Interviewer: The target is a DUF336 family protein from Gluconobacter, or possibly one domain of it.

Target sequence: MILGAGVIPQVVQAEEASFPPLSLSQARRLAQAAEKRAASNQTSIVVTVVDPSGQPILVERMAGAQLASIDLSQRKAVSAVFYKRPSAAFEAALSGGKMAVLALPHAMPAGGGVPIFRNTQLVGGIGVSGGNNAQDADAANTAVGALK

Starting binder: DNQKEIDLLFKIFDFLKANRKDFSAEQKKVFKAIEEEMKDLEKAIKAAEKSGGGFDEDEDFGFFLVYEALLVIMDEVFGKDFTDKFKKEVKAQ

Backbone model:
């Protein structure tokens, strides 16, 4: 189609929408929701919330949460953002005999790590440790589902 | 598309298989597990080609695990710069 008078086709450049990483306020809401869910299951957890690079925004330890959960919650959160998938997926793969999981750096094959997206953009992640792996995953998923 | 990713996977696999002598004992154990997983993946690829469909969620994750594990071995044995050049060369073909 040839250009006519008064109408000129142009290349439209749309600015791609981008979202900031999770704020400290959002991290606090995530941690509170995870802790509430853990408390309802009579478990004491550590919650780690990280930005998309895996750096911590917030670490909260409930009274009674074991010391090992501090590092474990951080590893689960990092796994989630590095691989953009729940750490539970690596647990399921390893339990199913896919030993290649053990070669993946920062993959944490224990449920409780969940990435957080806004649309398709990674904005951070959450890691929960202190219950069993299913309880930790449940608390993390509940927290992500409650975030608006 | 999927065919380019599949082609890259097999070229990485074949290259690493030919260079197995350079692996550590741990890397050899991982590579054996990958070889078994490759058999399942080949079946999934053939089924997808016949049906005209894609991978299901479990098959996609299996592909991802194998691909990433192969890249880790290549990085450890030959270095990241080598791996990056290898991937670029295969994609340019």
């Amino acid at each position: 189609m040839i250009l006519g008078a008064g109408v000129i086709p142009q290349v439209v450049q749309a600015e791609e929408a981008s979202f900031p990483p999770l704020s400290l306020s959002q991290a606090r809401r995530l941690a509170q929701a995870a802790e509430k869910r853990a408390a309802s299951n009579q478990t004491s957890i550590v919650v780690t919330v990280v930005d998309p690079s895996g750096q911590p925004i917030l670490v909260e330890r409930m009274a009674g949460a074991q010391l090992a959960s501090i590092d474990l919650s951080q590893r689960k959160a990092v796994s989630a953002v590095f691989y953009k998938r729940p750490s539970a997926a690596f647990e399921a793969a390893l339990s199913g005999g896919k030993m290649a999981v053990l070669a993946l750096p920062h993959a944490m094959p224990a449920g409780g790590g969940v990435p957080i997206f806004r649309n398709t953009q990674l904005v951070g992640g959450i890691g929960v440790s202190g219950g069993n792996n299913a309880q930790d995953a449940d608390a993390a998923n509940t927290a992500v589902g409650a975030l608006k | 598309d999927n065919q380019k990713e599949i082609d890259l996977l097999f070229k990485i696999f074949d290259f690493l298989k030919a260079n197995r002598k350079d692996f550590s004992a741990e890397q050899k154990k991982v590579f054996k597990a990958i070889e078994e997983e490759m058999k399942d993946l080949e079946k999934a690829i053939k089924a997808a080609e016949k049906s005209g469909g894609g991978f299901d969620e479990d098959e996609d994750f299996g592909f991802f695990l194998v691909y990433e594990a192969l890249l880790v071995i290549m990085d450890e044995v030959f270095g990241k710069d080598f791996t990056d050049k290898f991937k670029k060369e295969v994609k340019a073909q």

How does this binder sit?

Designer: It is a helical minibinder of 93 residues, and the model cannot place it on the target with confidence. Every structure and outcome here is a computed prediction, plausible but never confirmed by measurement.

Interviewer: What does p.Phe64Ala do, in the binder's third helix?

Designer: It is predicted to bind worse. Neither version has a reliable pose, so contacts cannot explain why. The starting sequence remains the working design.

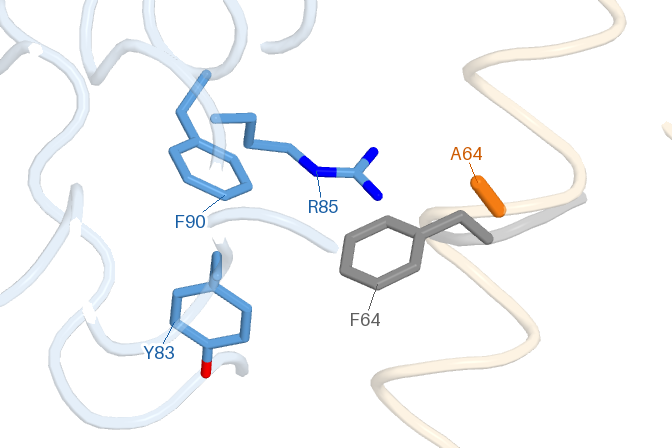
The swap p.Phe64Ala near target Tyr83, Arg85 and Phe90, with the old side chain gray, the new one orange and target residues blue. Dashes in these pictures mark polar contacts in a single prediction; the text counts only contacts that most of the models share.

Interviewer: And its neighbor, p.Leu65Ile?

Designer: That is a predicted gain, and it becomes the working design. A definite pose emerges, with Ile65 against the target's Ala100, Val101 and Leu104. Isoleucine is as hydrophobic as leucine but branches closer to the backbone, a shape that may suit this nonpolar patch.

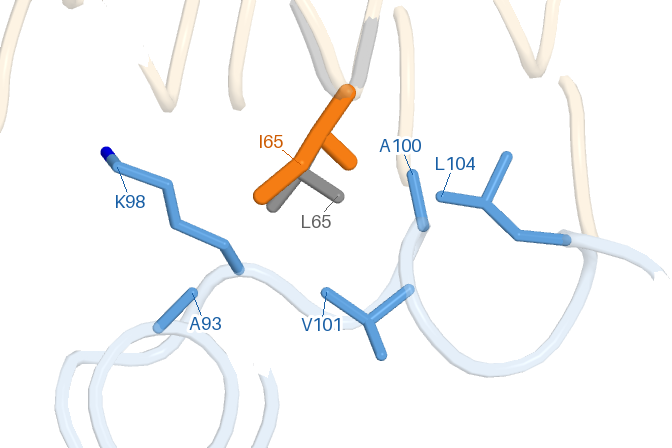
The swap p.Leu65Ile near target Ala100, Val101 and Leu104, with the old binder laid onto the new pose.

Interviewer: What about p.Glu37Phe, in the second helix?

Designer: It ranks far lower. Glu37 rests against the target's Lys98 and hydrogen-bonds to the backbone of its Met99 and Ala100. A phenyl ring cannot make those bonds, which is probably why the pose becomes uncertain.

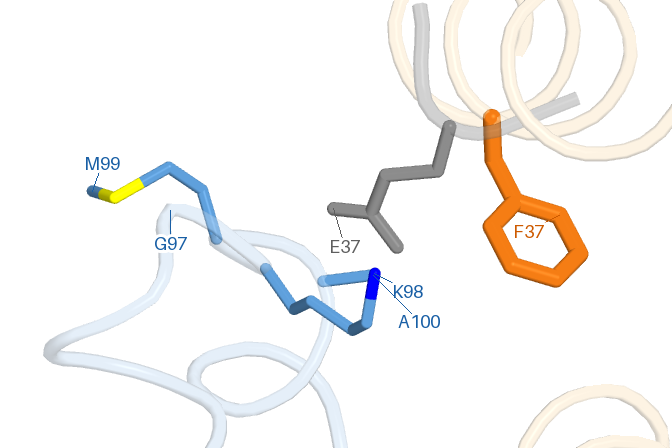
The swap p.Glu37Phe near target Lys98, Met99 and Ala100, with the variant laid onto the earlier pose.

Interviewer: Suppose p.Asn2Glu, p.Glu59Asp and p.Ile65Val come together.

Designer: Predicted affinity decreases. Positions 2 and 59 make no lasting target contact, before or after. Val65, one carbon shorter, keeps the target's Ala100 and Val101 but misses Leu104, while binder Phe64 picks up target Phe90. The shorter reach is a plausible cause, though no swap is isolated.

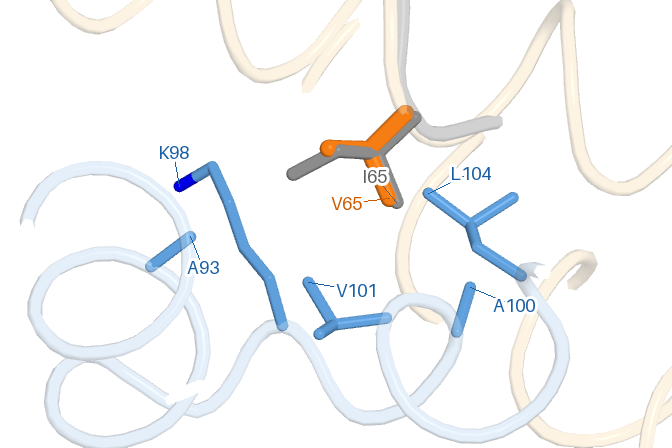
The swap p.Ile65Val near target Ala100, Val101 and Leu104.

Interviewer: How does p.Phe64Val fare?

Designer: It underperforms in silico. In the working design, Phe64 lies against the target's Tyr83 and Arg85, and with valine there is no dependable pose. Since alanine also loses here, I infer that those large target side chains need a broad partner such as a ring.

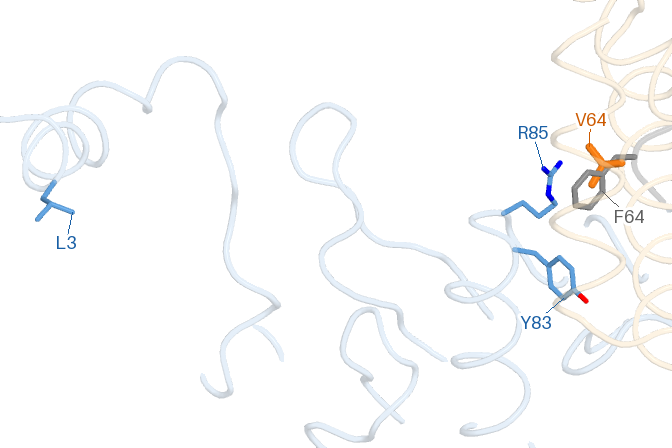
The swap p.Phe64Val near target Tyr83 and Arg85.

Interviewer: What happens with p.Phe61Trp, also in the third helix?

Designer: A predicted loss. Phe61 contacts the target's Arg85, Ala89, Phe90 and Ala93. Tryptophan keeps the first three and adds a hydrogen bond to the Ala89 backbone, but gives up Ala93. The bigger ring may fit awkwardly despite the extra bond.

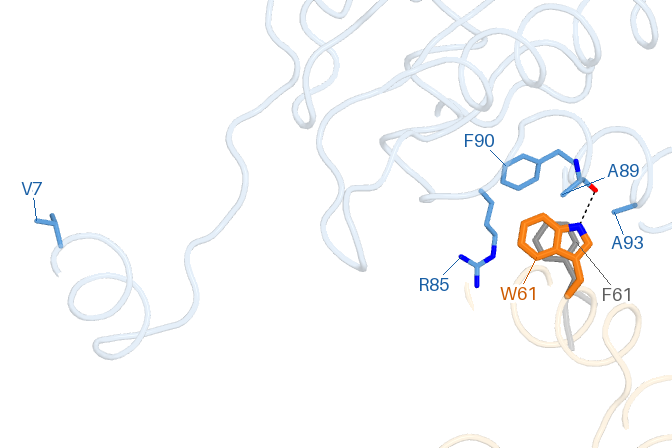
The swap p.Phe61Trp near target Arg85, Ala89, Phe90 and Ala93.

Interviewer: And p.Phe61Met?

Designer: This one is predicted to bind better and becomes the working design. Methionine touches the same three target residues as tryptophan, so losing Ala93 cannot alone explain tryptophan's result. Elsewhere, binder Asp58 gains a salt bridge to target Lys98, and binder Phe64 reaches target Phe90. A slim, flexible side chain may let the helix settle more closely.

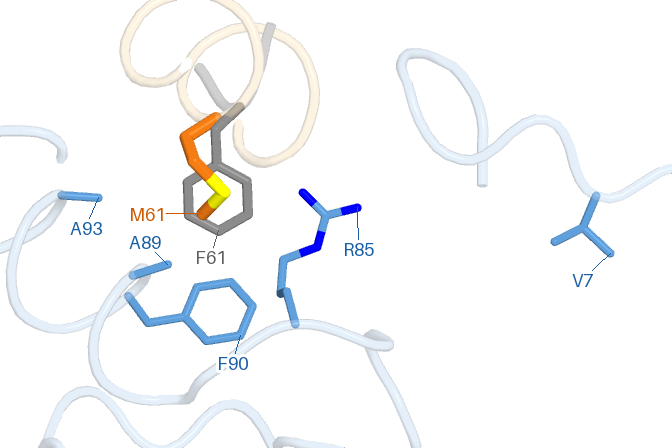
The swap p.Phe61Met near target Arg85, Ala89, Phe90 and Ala93.

Interviewer: Does p.Asn2Met matter, at the start of the first helix?

Designer: It ranks about level and is not kept. Neither side chain engages the target consistently.

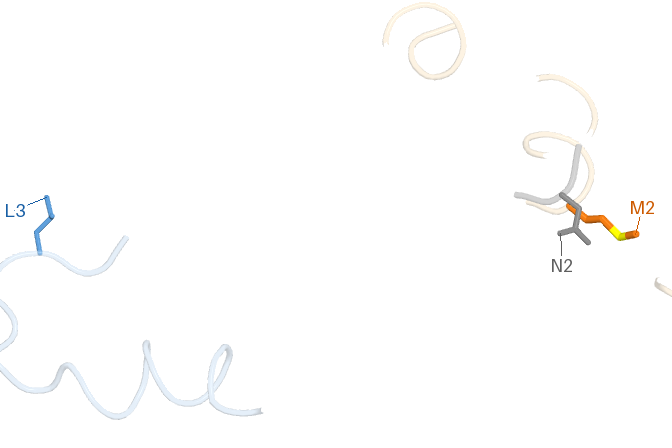
The swap p.Asn2Met with target Leu3.

Interviewer: What about combining p.Glu5Leu, p.Asp58Leu and p.Asp60Pro?

Designer: Predicted affinity decreases sharply, and the binder can no longer be placed reliably. Of the three original residues, only Asp58 holds the target, through the Lys98 salt bridge, which leucine cannot form. Proline at 60 could also distort the third helix. This design cannot separate those effects.

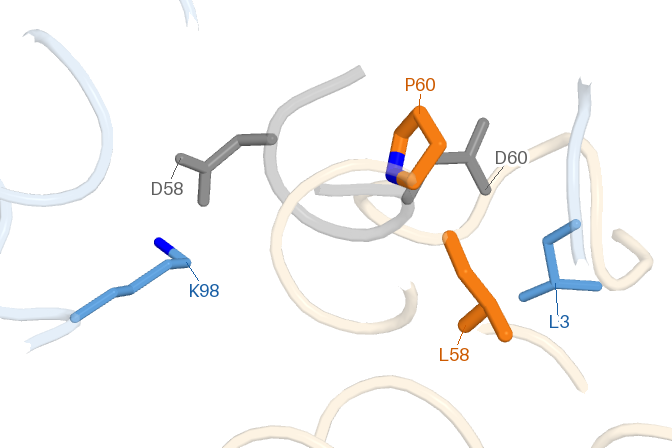
The swaps p.Asp58Leu and p.Asp60Pro near target Leu3 and Lys98, with the variant laid onto the earlier pose.

Interviewer: And p.Asn2Asp with p.Met61Ala and p.Phe63Met?

Designer: That design is predicted to bind far worse. Positions 2 and 63 have no steady hold on the target either way. Ala61 only grazes target Arg85, where methionine covers Arg85, Ala89 and Phe90. Binder Asp58 and Ile65 also lose touch with target Lys98. I suspect the missing bulk at 61, though the other swaps may contribute.

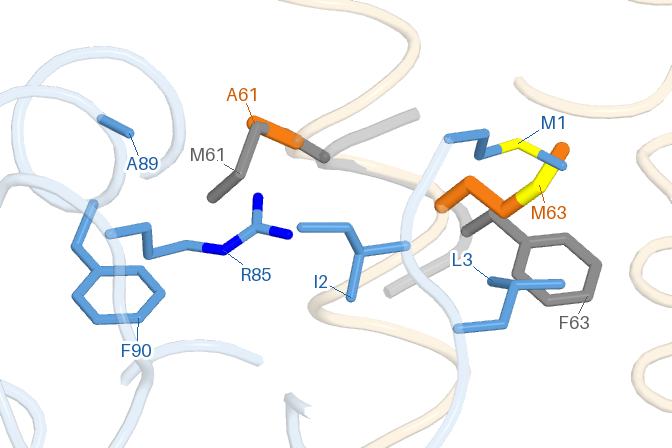
The swaps p.Met61Ala and p.Phe63Met, with target residues including Arg85, Ala89 and Phe90.

Interviewer: What does p.Glu5Leu do by itself?

Designer: Predicted affinity is essentially unchanged, so the working design stays. This first-helix position makes no sustained target contact with either residue. That points to the swaps at 58 and 60 as likelier causes of the loss when all three are combined.

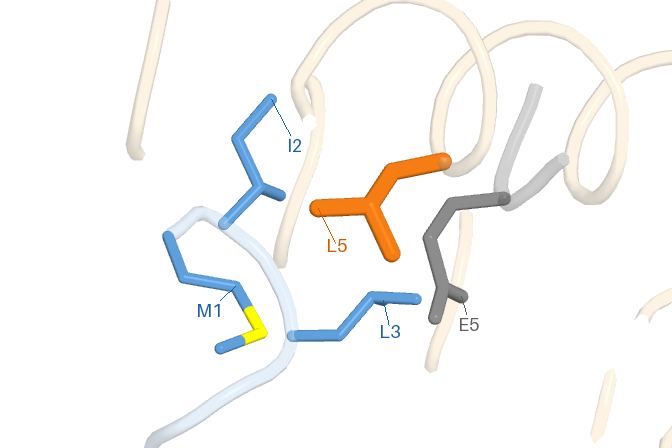
The swap p.Glu5Leu with target Met1, Ile2 and Leu3.

Interviewer: And p.Asp58Phe alone?

Designer: A large predicted loss. The salt bridge to target Lys98 disappears and the binder adopts a different pose, in which Phe58 just brushes target Arg85. The negative charge seems to help fix the binder's orientation.

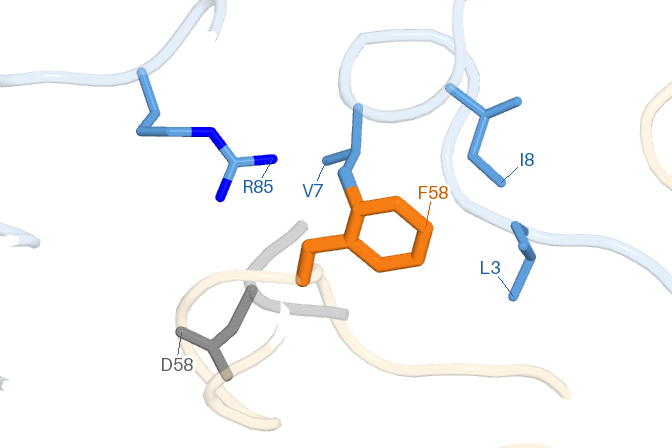
The swap p.Asp58Phe near target Val7, Ile8 and Arg85, with the old binder laid onto the new pose.

Interviewer: How about p.Glu37Met?

Designer: It underperforms badly in silico, leaving no trustworthy pose. Methionine roughly matches glutamate in length and flexibility, but lacks the carboxylate that accepts hydrogen bonds from the target's Met99 and Ala100 backbone. Taken with phenylalanine, this suggests that the position needs glutamate's polar chemistry.

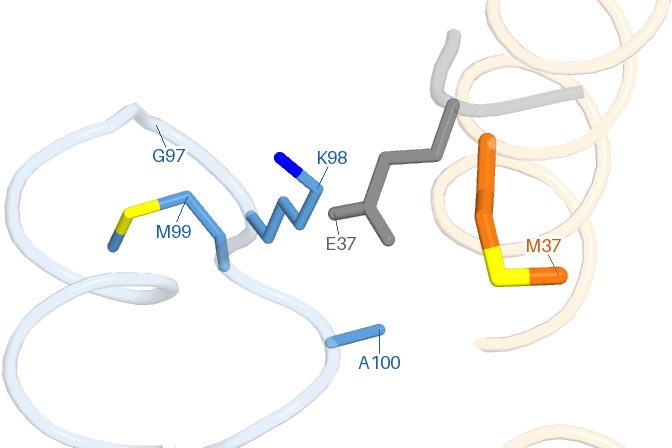
The swap p.Glu37Met near target Lys98, Met99 and Ala100, with the variant laid onto the earlier pose.

Interviewer: What comes of p.Asp56Ser, p.Met61Pro and p.Tyr67Ala together?

Designer: They rank far lower, and the placement is again uncertain. Asp56, in a binder loop, and Tyr67, in the third helix, have no stable target contacts to lose. Proline at 61 removes the methionine that meets target Arg85, Ala89 and Phe90, and may bend the helix. It is the likeliest cause, but is not isolated.

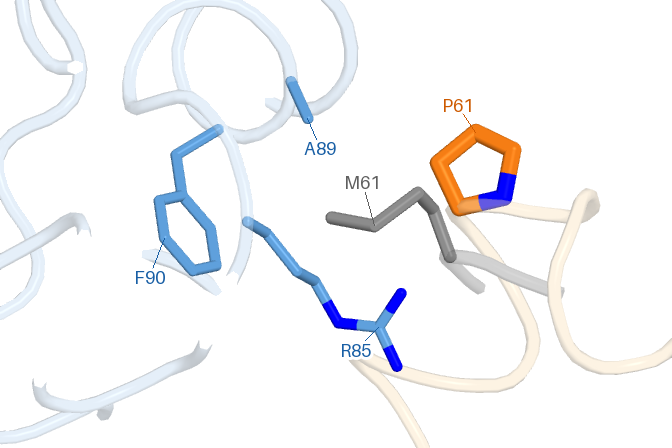
The swap p.Met61Pro near target Arg85, Ala89 and Phe90.

Interviewer: And p.Tyr67Arg?

Designer: It is predicted to bind about as well, and is not carried forward. Neither residue settles against the target. Binder Glu37 adds some packing on target Ala100, with no evident benefit.

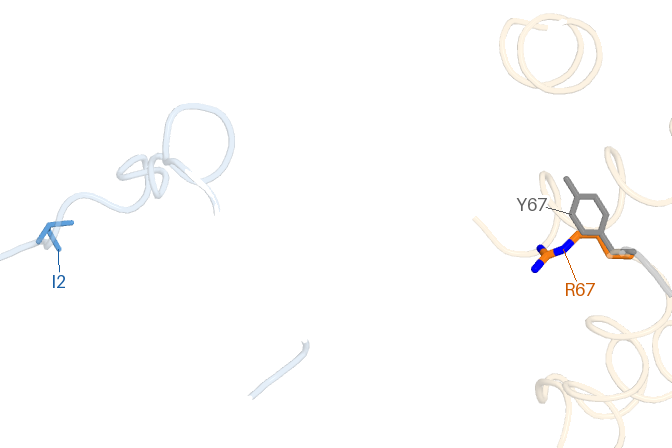
The swap p.Tyr67Arg with target Ile2.

Interviewer: What does p.Ala69Ser do, further along that helix?

Designer: It brings a steep predicted loss. Ala69 sits lightly against the target's Ala100 and Leu104. Serine adds a hydrogen bond to the Ala100 backbone, but binder Ile65 and Glu68 both lose their packing on target Leu104. The hydroxyl may disturb a close nonpolar fit, costing more than its bond returns.

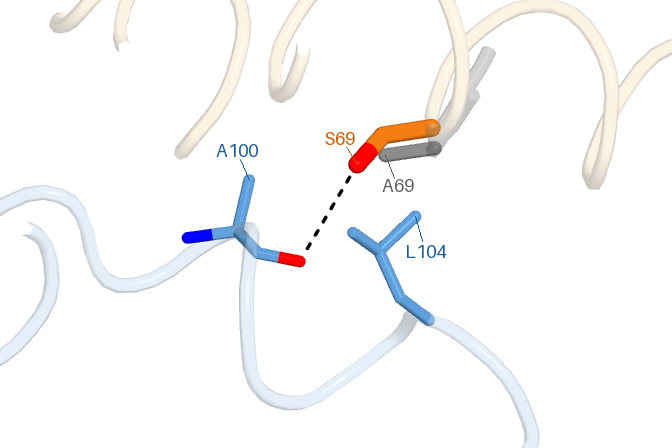
The swap p.Ala69Ser near target Ala100 and Leu104.

Interviewer: What about p.Asp22Lys, p.Val30Leu and p.Ala33Ile as a set?

Designer: The set outperforms the working design in silico and replaces it. Position 22, in the first helix, makes no regular target contact either way. In the second helix, Leu30 meets target Ala103 as valine does, and Ile33 presses on target Met99 and Ala100, which alanine scarcely reaches. Binder Glu68 also gains target Tyr83. Fuller hydrophobic packing is a reasonable explanation, but no single swap can take the credit.

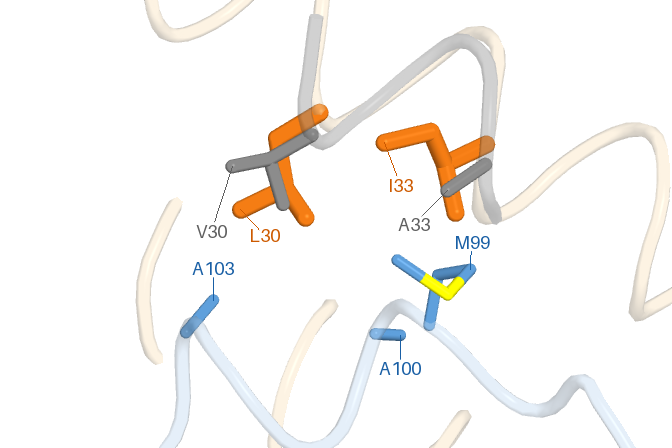
The swaps p.Ala33Ile and p.Val30Leu near target Met99, Ala100 and Ala103.

Interviewer: And p.Glu37Pro?

Designer: It is predicted to bind much worse. Proline keeps neither glutamate's packing on target Lys98 and Ala100 nor its hydrogen bonds to the Met99 and Ala100 backbone. It may strain the second helix, but phenylalanine and methionine also lose heavily, so the missing carboxylate is the common thread.

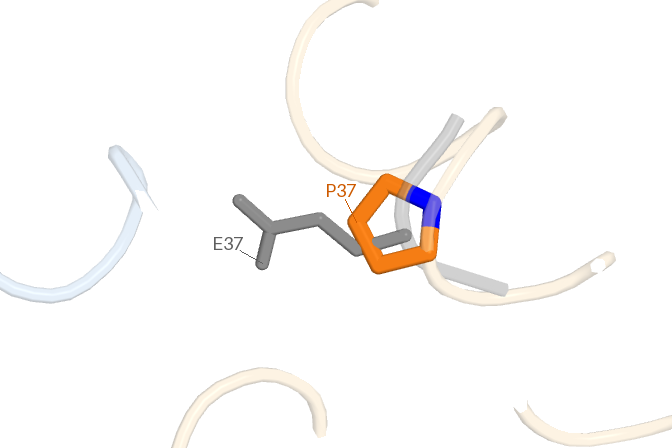
The swap p.Glu37Pro, with the old binder laid onto the new pose and no target residue close enough to draw.

Interviewer: Which design comes out best overall?

Designer: The one carrying p.Leu65Ile, p.Phe61Met, p.Asp22Lys, p.Val30Leu and p.Ala33Ile. It ranks far higher than the start, and its interface is predicted with confidence.

Final binder: DNQKEIDLLFKIFDFLKANRKKFSAEQKKLFKIIEEEMKDLEKAIKAAEKSGGGFDEDEDMGFFIVYEALLVIMDEVFGKDFTDKFKKEVKAQ

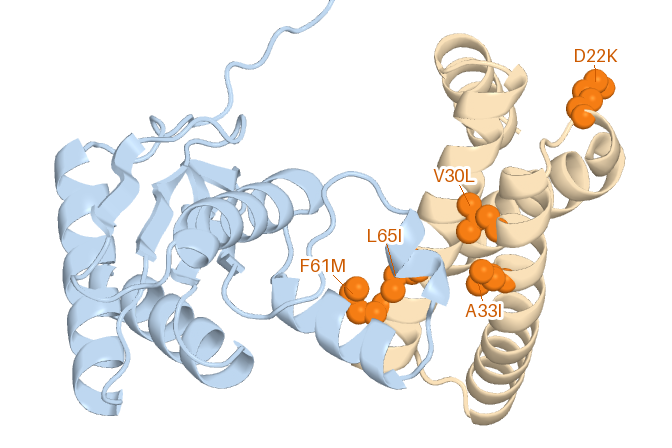
The whole final complex, with the target pale blue, the binder pale orange and the side chains that differ from the start as orange spheres.

Interviewer: So what does this target want from a binder?

Designer: The predictions favor hydrophobic packing from the binder's second and third helices, held by two acidic anchors. One is Glu37, bonding to the backbone of target Met99 and Ala100. The other is Asp58, pairing with target Lys98.

On the third helix, they favor flexible methionine at 61 against target Arg85, Ala89 and Phe90, an aromatic ring at 64 against target Tyr83, Arg85 and Phe90, and isoleucine at 65 against target Ala100, Val101 and Leu104. Binder Glu68 adds packing on target Tyr83 and Leu104, and position 69 does better as alanine than serine. On the second helix, Leu30 and Ile33 cover target Ala103, Met99 and Ala100, though their benefit is seen only within a combined design.

The predictions argue against nonpolar replacements for either anchor, small residues at 64, tryptophan at 61, and probably alanine at 61 or proline within these helices. An added hydrogen bond is no guarantee of a predicted gain, and single swaps at 2, 5 and 67, which lack steady target contacts, make little difference.